# Reading a minibinder interface through its mutations

The target is a bacterial GTP cyclohydrolase 1 type 2 homolog. Its binding site combines an exposed β-strand with neighbouring loops and helices, offering both hydrophobic and charged side chains.

Target sequence: MAARDDIIAFANELLEVASYPDYGPMGLQVVGVAQVEKIACGVSASRELFERAAAGGAQLLIVHHGLFWERDPRVVGPLMRDRLKALFAADLNLAAYHLALDAHPELGNNAILARELGVAKERRFAEVGFGGRLETPVPITDLSQRVHEVVGRMPLVFAYGGESIERMAICSGGAARHVADAIAEGYDCFLTGEADEPTKHTAKEAGIHFIAGGHYATETAGVQALSGRLAEEFGLDWEFVDLPNPV

Starting minibinder: MPKMTPEERAEAVEHLEEVAEWLGDDDKLVVFPFGAKGVRPVAVVFDGDTSKLSTSNGIPPLVLDIKEFAGLSDEEIREKFEERYAEYLAEQ

Backbone model:
């Protein structure tokens, strides 16, 4: 067992959460029991996730997308009420780690994607992503097959770039707008989670490859890496709660 | 020539169903049913010279013209995909 506050303090320092502005509070969002034996993790806060984490015997749930966002009204409406009831019923702690986790050079979604795809993390891209050279230049078809294996679903690929990909930009989740940055910075390919409607036209006109691997699928790795690291540090059990999402 | 598994074909069909709804008549879905050894199939959206889309293994892709799938039900899309896939295998 470990004190919840010790786990949260360690995670906050590890990810340097105070250094990363975000769209909501990061770290502990909802207080539950003081002592933790098991960590659960998932991508997005939801009633189903809370119920499954509790049923699995977790005392701390770590998510990438939390309950509280700065643009939401500061009112507990029916949706928030039912979510909070599920957490309170299990006395379950909820912590969220979003952009600070994405940006982390070892544990973050973008670092893991870069490593698994063979992309050197040569520079920061889009604040939290990474860009750099592939170990060996490849055609889009080979790269897309690697992405399929890594994210576990068939990606959406706009194959309008050149025959050989040397430099790739990566920013998981909902970062399609950053295709403009990938173009301006001279990348051959941009991988994110979702496409926007204009993305096809932009990629074709600029002659860049664009891959949408899935918002969910590109963001499952970071919470697992963080939870595994915390579980190792504090001698705890952990599990990932998979709630598949095609977006 | 290795064959796509039933699960791989179902995944490709589901992808085709999704993209056929919002791609134009000049677009193609270019399916690479077998890539590097042990690698899952991939499909890419393209509207140019598909000979420029190669893999390291040199296996030619299955090229699906989106206009041929326009207006079809999901069942009709699945049936037409399987017909095209069978023709593709026969040509290899």
């Amino acid at each position: 067992m470990a004190a919840r506050d010790d786990i949260i303090a360690f995670a906050n320092e590890l990810l340097e959460v105070a250094s990363y502005p975000d769209y909501g509070p990061m770290g502990l969002q909802v207080v539950g029991v003081a002592q933790v034996e098991k960590i659960a993790c998932g991508v997005s806060a939801s009633r189903e996730l809370f119920e499954r984490a509790a049923a699995g015997g977790a005392q701390l749930l770590i998510v990438h997308h939390g309950l509280f966002w700065e643009r939401d009204p500061r009112v507990v409406g029916p949706l928030m009420r039912d979510r909070l009831k599920a957490l309170f019923a299990a006395d379950l702690n909820l912590a969220a780690y979003h952009l600070a986790l994405d940006a982390h050079p070892e544990l973050g979604n973008n670092a893991i994607l870069a490593r698994e795809l063979g992309v050197a993390k040569e520079r920061r891209f889009a604040e939290v992503g990474f860009g750099g050279r592939l170990e060996t230049p490849v055609p889009i078809t080979d790269l897309s097959q690697r992405v399929h294996e890594v994210v576990g679903r068939m990606p959406l690929v706009f194959a309008y770039g050149g025959e050989s990909i040397e430099r790739m930009a990566i920013c998981s989740g909902g970062a399609a707008r950053h295709v403009a940055d990938a173009i301006a910075e001279g990348y051959d390919c941009f991988l994110t989670g979702e496409a926007d409607e204009p993305t096809k036209h932009t990629a074709k006109e600029a002659g860049i490859h664009f891959i949408a691997g899935g918002h969910y699928a590109t963001e499952t790795a970071g919470v697992q890496a963080l939870s595994g690291r915390l579980a190792e540090e504090f001698g705890l059990d952990w599990e990932f709660v998979d709630l598949p999402n095609p977006v | 020539m290795p064959k796509m598994t039933p699960e791989e074909r179902a995944e490709a069909v589901e992808h085709l169903e999704e993209v056929a709804e919002w791609l134009g008549d000049d677009d193609k879905l270019v399916v690479f049913p077998f890539g590097a050894k042990g690698v899952r199939p991939v499909a890419v959206v393209f509207d140019g010279d598909t000979s420029k889309l190669s893999t390291s293994n040199g296996i030619p892709p299955l090229v699906l013209d989106i206009k041929e799938f326009a207006g079809l039900s999901d069942e009709e899309i699945r049936e037409k995909f399987e017909e095209r896939y069978a023709e593709y295998l026969a040509e290899q």

All structures and binding effects here are computed estimates that only experiments could confirm. The binder has 92 residues, so every higher residue number belongs to the target. Each variant is compared with the baseline, the best design so far.

## 1. Val44 to Arg

Val44, on the binder's second strand, rests against target Val157 and Ala159. Can arginine take its place?

Result: The modelled interface deteriorates sharply, and no reliable binding arrangement emerges. A charged group probably suits this hydrophobic patch poorly.

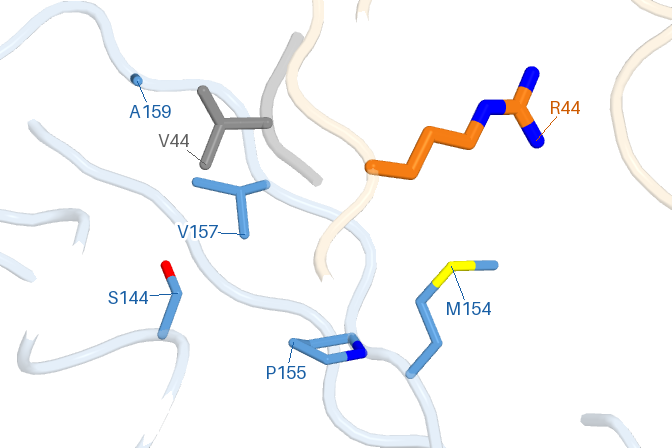
Val44 (gray) to Arg (orange), with target residues including Val157 and Ala159 in blue. In every panel, a dashed line is a polar contact in that particular model; some don't hold up in repeat predictions, and the text doesn't count them.

## 2. Asp47 to Leu

Asp47, in a binder loop, forms a salt bridge with target Lys204. What happens with leucine, similar in size but uncharged?

Result: The modelled interface deteriorates greatly, leaving the binder's placement uncertain. Leucine cannot pair with the lysine's charge, which is the likely cost.

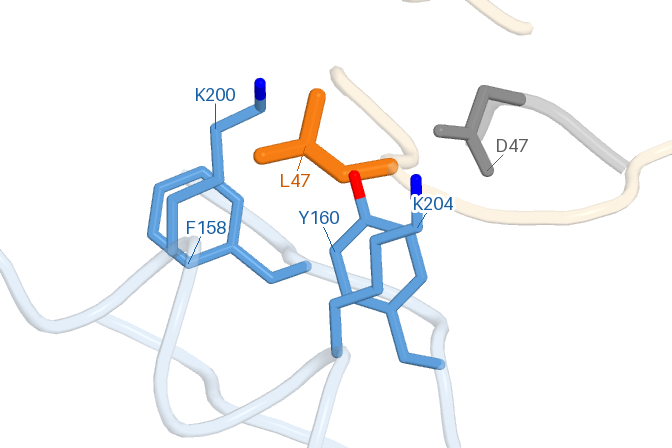
Asp47 to Leu, overlaid on the earlier pose near target Tyr160 and Lys204.

## 3. Asp27 to Trp

Another binder loop residue, Asp27, pairs with target Lys200. Does a broad aromatic ring suit this spot?

Result: There is a large deterioration in the modelled interface, with no dependable docking. Lost charge, added bulk or both may be responsible.

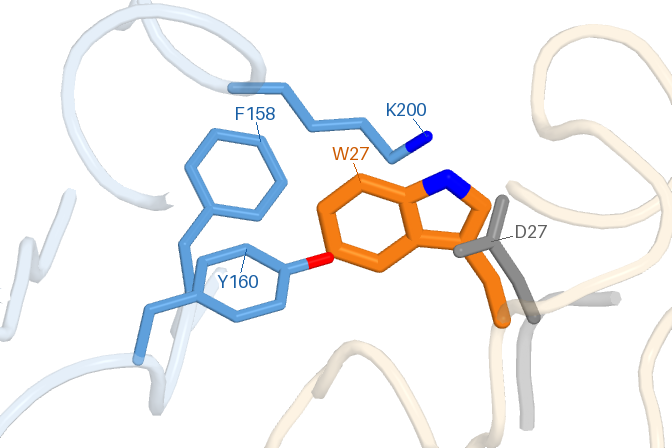
Asp27 to Trp, overlaid on the earlier pose near target Phe158, Tyr160 and Lys200.

## 4. Asp27 to Glu

Glutamate keeps the charge that Asp27 presents to target Lys200 and adds a methylene group. Does that length matter?

Result: The modelled interface improves, and Glu27 enters the baseline. It forms salt bridges with Lys200 and Lys204 and a hydrogen bond with Tyr160, probably thanks to its longer reach. Elsewhere, binder Val19 now meets Leu156, and Trp22 meets Ala195 and Asp196.

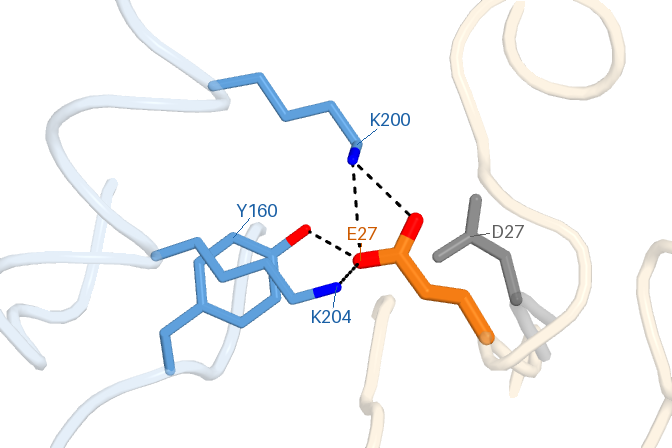
Asp27 to Glu, with target Tyr160, Lys200 and Lys204.

## 5. Leu53 to Ser

Leu53, in a binder loop, only grazes target Ile140. How does a small polar residue fare here?

Result: The modelled interface deteriorates markedly. Ser53 brushes Thr141, while the salt bridges from binder Glu18 to Arg153 and Asp47 to Lys204 disappear. Leucine may support the binder's shape, and with it these distant contacts.

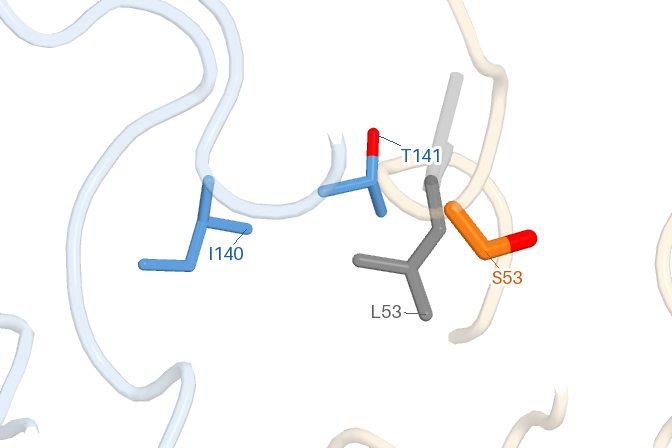
Leu53 to Ser, with target Ile140 and Thr141.

## 6. Val44 to Met

Binder Val44 still lies against target Val157 and Ala159. What does a longer, flexible, nonpolar side chain do?

Result: The modelled interface improves, so Met44 is carried forward. It keeps those contacts and also reaches Ile140 and Thr141, plausibly filling the patch more completely. On the binder's first helix, Ala12 gains contact with Met154, and Glu14 replaces Glu18 as the partner of Arg153.

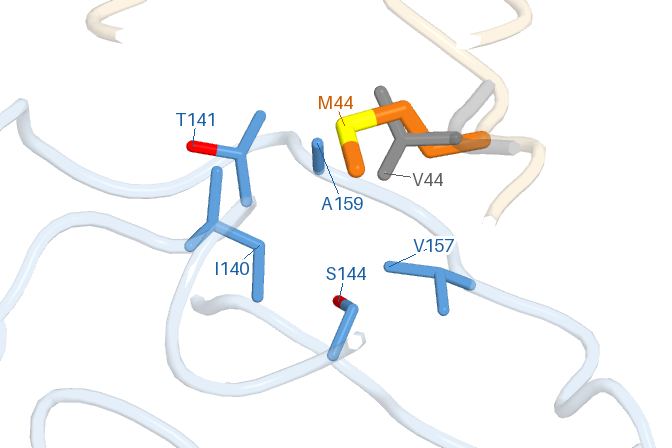
Val44 to Met, with target Ile140, Thr141, Val157 and Ala159.

## 7. Glu27 to Asp

Binder Glu27 engages target Tyr160, Lys200 and Lys204. With Met44 present, is the shorter acid enough?

Result: The modelled interface deteriorates substantially. Asp27 holds only Lys200, and the first helix loses contacts with Arg153 and Met154. This reversal supports the idea that reach matters alongside charge.

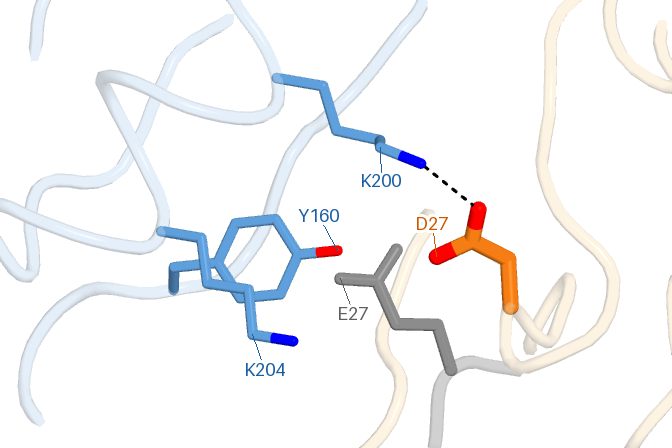
Glu27 to Asp, with target Tyr160, Lys200 and Lys204.

## 8. Met4 to Phe

Met4, near the binder's N-terminus, makes glancing contact with target Met154. What follows from putting a ring here?

Result: A large deterioration of the modelled interface follows. Phe4 finds no lasting partner, and binder Glu11 and Glu14 lose contact with Arg153. The first helix may shift, though the contacts do not reveal why.

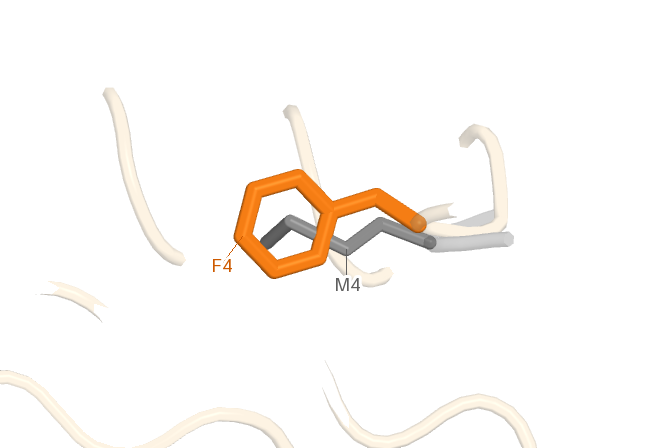
Met4 to Phe, with the old binder overlaid on the new pose and no target residue close enough to draw.

## 9. Glu8 to Ser

Glu8, on the binder's first helix, lightly touches target His148 and Met154. Can serine serve instead?

Result: The modelled interface deteriorates steeply. Ser8 makes no steady target contact, and nearby Glu11, Ala12 and Glu14 lose contacts with Arg153 or Met154. Serine's weaker preference for helices is one possible contributor, the lost charge and length another.

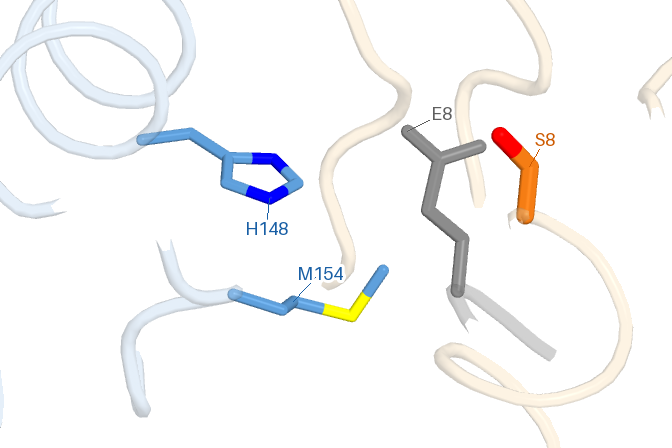
Glu8 to Ser, with target His148 and Met154.

## 10. Met44 to Phe

Binder Met44 spans target Ile140, Thr141, Val157 and Ala159. How does a rigid hydrophobic ring compare?

Result: The modelled interface deteriorates considerably. Phe44 misses Ile140, while binder Glu14 and His15 lose contacts along Arg153 to Pro155. The ring probably cannot follow the surface as methionine does.

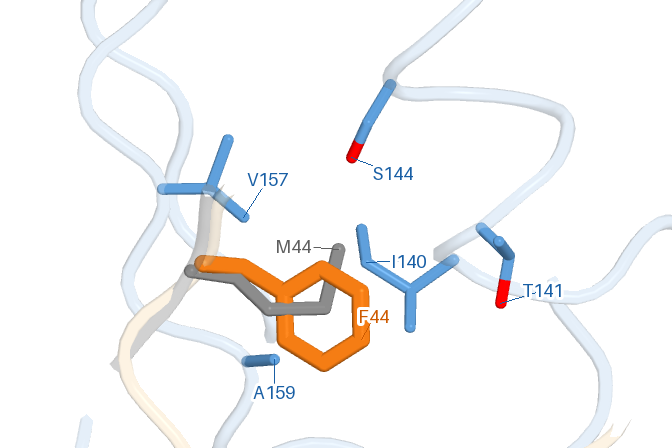
Met44 to Phe, with target Ile140, Thr141, Val157 and Ala159.

## 11. Glu8 to Ala

Binder Glu8 sits at the fringe of target His148 and Met154. What about alanine, which readily forms helices?

Result: Again the modelled interface deteriorates sharply. Ala8 has no stable partner, and the same neighbouring contacts vanish as with serine. Helix preference alone therefore seems insufficient, pointing to glutamate's length or charge.

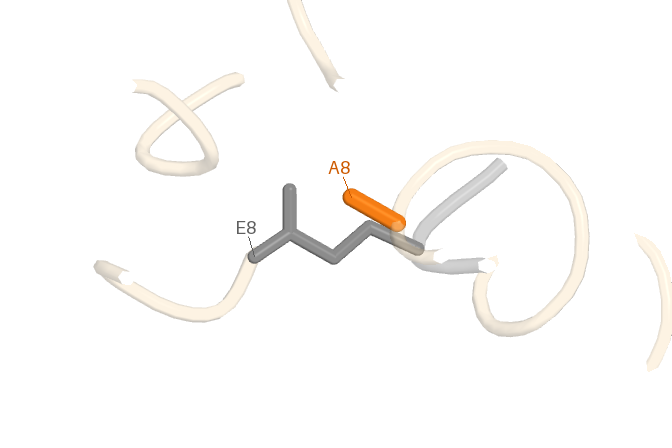
Glu8 to Ala, with the old binder overlaid on the new pose and no target residue close enough to draw.

## 12. Asp47 to Trp

Binder Asp47 now nestles against target Tyr160 as well as pairing with Lys204. Do these neighbours accommodate tryptophan?

Result: The modelled interface deteriorates severely, and the binder cannot be placed with confidence. As with leucine, removing the negative charge beside Lys204 is a likely cause.

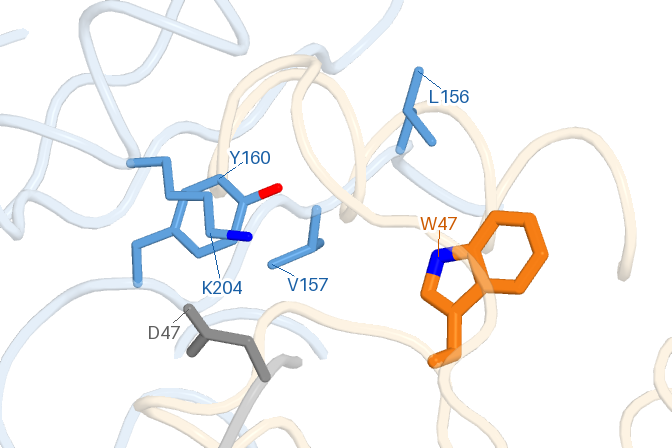
Asp47 to Trp, overlaid on the earlier pose near target Tyr160 and Lys204.

## 13. Ser56 to Pro

Ser56, in a binder loop, now only skims target Asp142. What is the effect of proline, which restricts the backbone?

Result: The modelled interface improves, and Pro56 joins the baseline. Its ring lies against Thr141 and Gln145 on a target helix. The gain may come from this packing and from a stiffer loop.

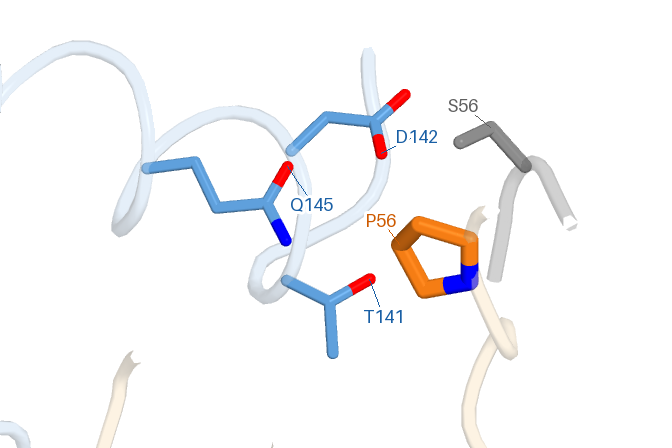
Ser56 to Pro, with target Thr141, Asp142 and Gln145.

## 14. Phe46 to Ile

Phe46, on the binder's second strand, contacts target Ala159. How does isoleucine, common in strands, perform?

Result: The modelled interface deteriorates greatly. Ile46 scarcely reaches Ala159, binder Asp26 loses its salt bridge to Lys204, and Pro56 leaves Gln145. The smaller side chain probably leaves space unfilled.

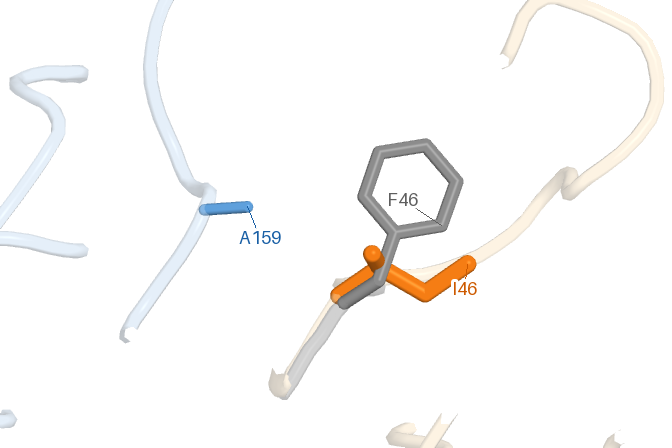
Phe46 to Ile, with target Ala159.

## 15. Met44 to Tyr

Binder Met44 touches the polar Thr141 along with target Ile140, Val157 and Ala159. Does a ring bearing a hydroxyl fit this mixture?

Result: The deterioration in the modelled interface is large. Tyr44 loses Thr141, as do binder Ser54 and Pro56. Together with phenylalanine, this suggests that aromatic rings have the wrong shape for the patch.

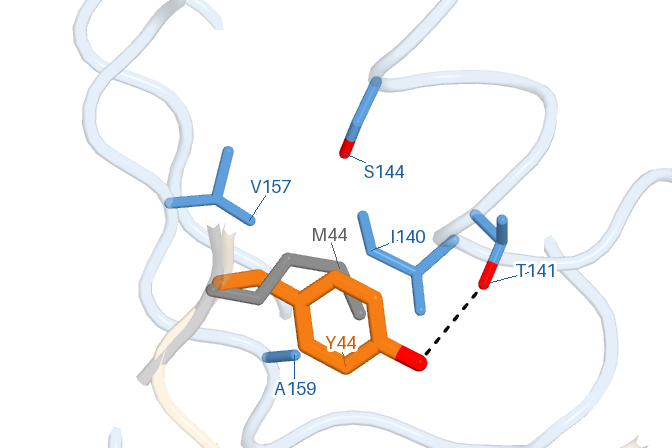
Met44 to Tyr, with target Ile140, Thr141, Val157 and Ala159.

## 16. Pro41 to Leu

Pro41, just before the binder's second strand, sits against target His148 and Met154, and its backbone hydrogen-bonds to His148. What changes with leucine?

Result: The modelled interface deteriorates drastically, with no trustworthy bound arrangement. Proline may hold the backbone in the shape needed to meet His148 and enter the strand.

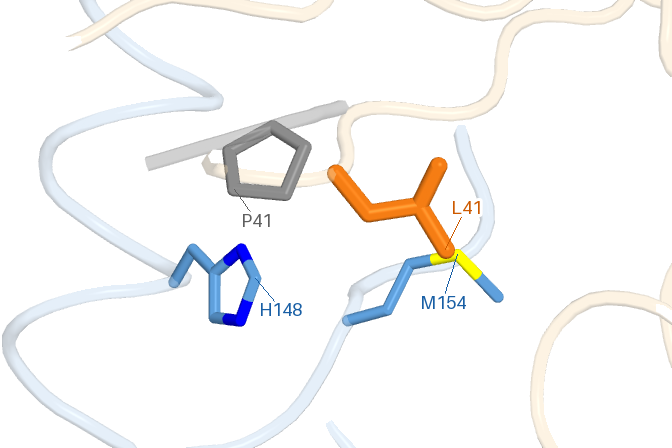
Pro41 to Leu, with target His148 and Met154.

## 17. Glu14 to Gly

Glu14, on the binder's first helix, forms a salt bridge with target Arg153. What happens without its side chain?

Result: The modelled interface is essentially unchanged, and the baseline keeps Glu14. Gly14 has no persistent target contact, while binder Leu23 gains one with Lys200. The salt bridge may contribute little, or the new contact may offset its loss.

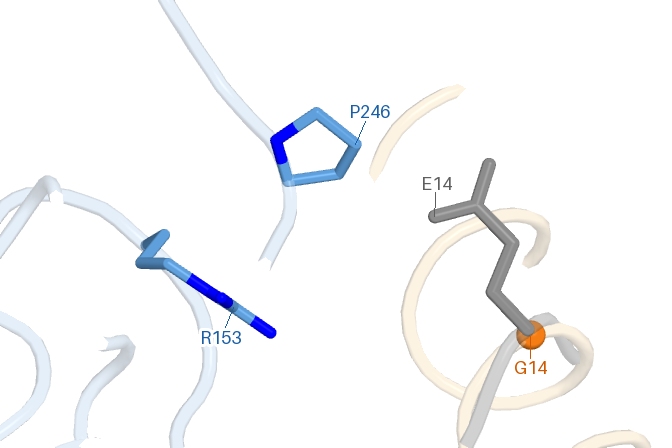
Glu14 to Gly, with target Arg153 and Pro246.

## 18. Lys52 to His

Lys52, in a binder loop, makes faint contact with target Glu163. Is histidine interchangeable with it?

Result: The modelled interface deteriorates strongly. His52 has no steady partner, and binder Asp26, Glu27 and Pro56 lose contacts with Lys204, Tyr160 and Thr141, respectively. Weaker attraction to Glu163 may contribute, but that hardly explains so large an effect.

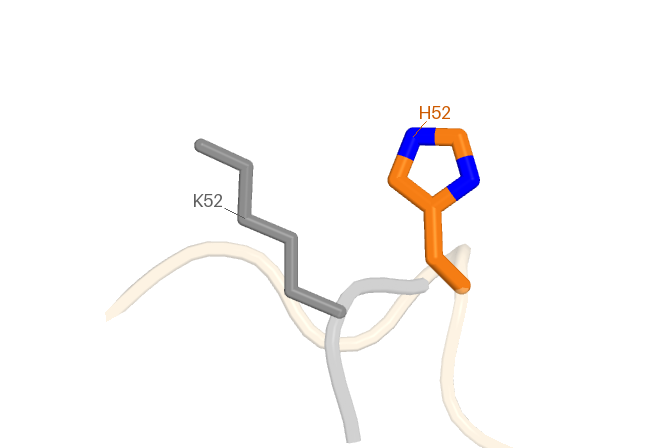
Lys52 to His, with the old binder overlaid on the new pose and no target residue close enough to draw.

## What this target wants

The best design combines Asp27 to Glu, Val44 to Met and Ser56 to Pro. Its modelled interface is confidently predicted and greatly improved over the start.

Final sequence: MPKMTPEERAEAVEHLEEVAEWLGDDEKLVVFPFGAKGVRPVAMVFDGDTSKLSTPNGIPPLVLDIKEFAGLSDEEIREKFEERYAEYLAEQ

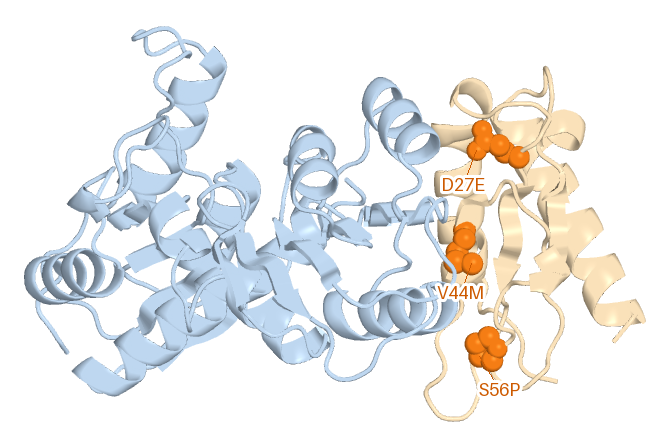
The final complex, with the target pale blue, the binder pale orange and the mutated side chains Glu27, Met44 and Pro56 as orange spheres.

At the centre, the predictions favor a binder strand paired with the target's, through backbone hydrogen bonds from Val45 to target Val157 and Ala159. Beside it, they prefer flexible, nonpolar methionine at position 44 and phenylalanine at 46.

Facing target Lys200 and Lys204, they favor acids: the longer glutamate at binder position 27 and aspartate at 47. Along the target helix from Thr141 to His148, they favor prolines at binder positions 41 and 56. The binder's first helix covers target Met154, Leu156 and Phe158 through His15, Val19 and Trp22, although these positions are untested.

The predictions argue against arginine or aromatic rings at 44 and hydrophobic replacements for the acids at 27 and 47. They also favor keeping binder Met4, Glu8, Lys52 and Leu53, whose slight target contacts understate how much the modelled interface suffers with the replacements tried.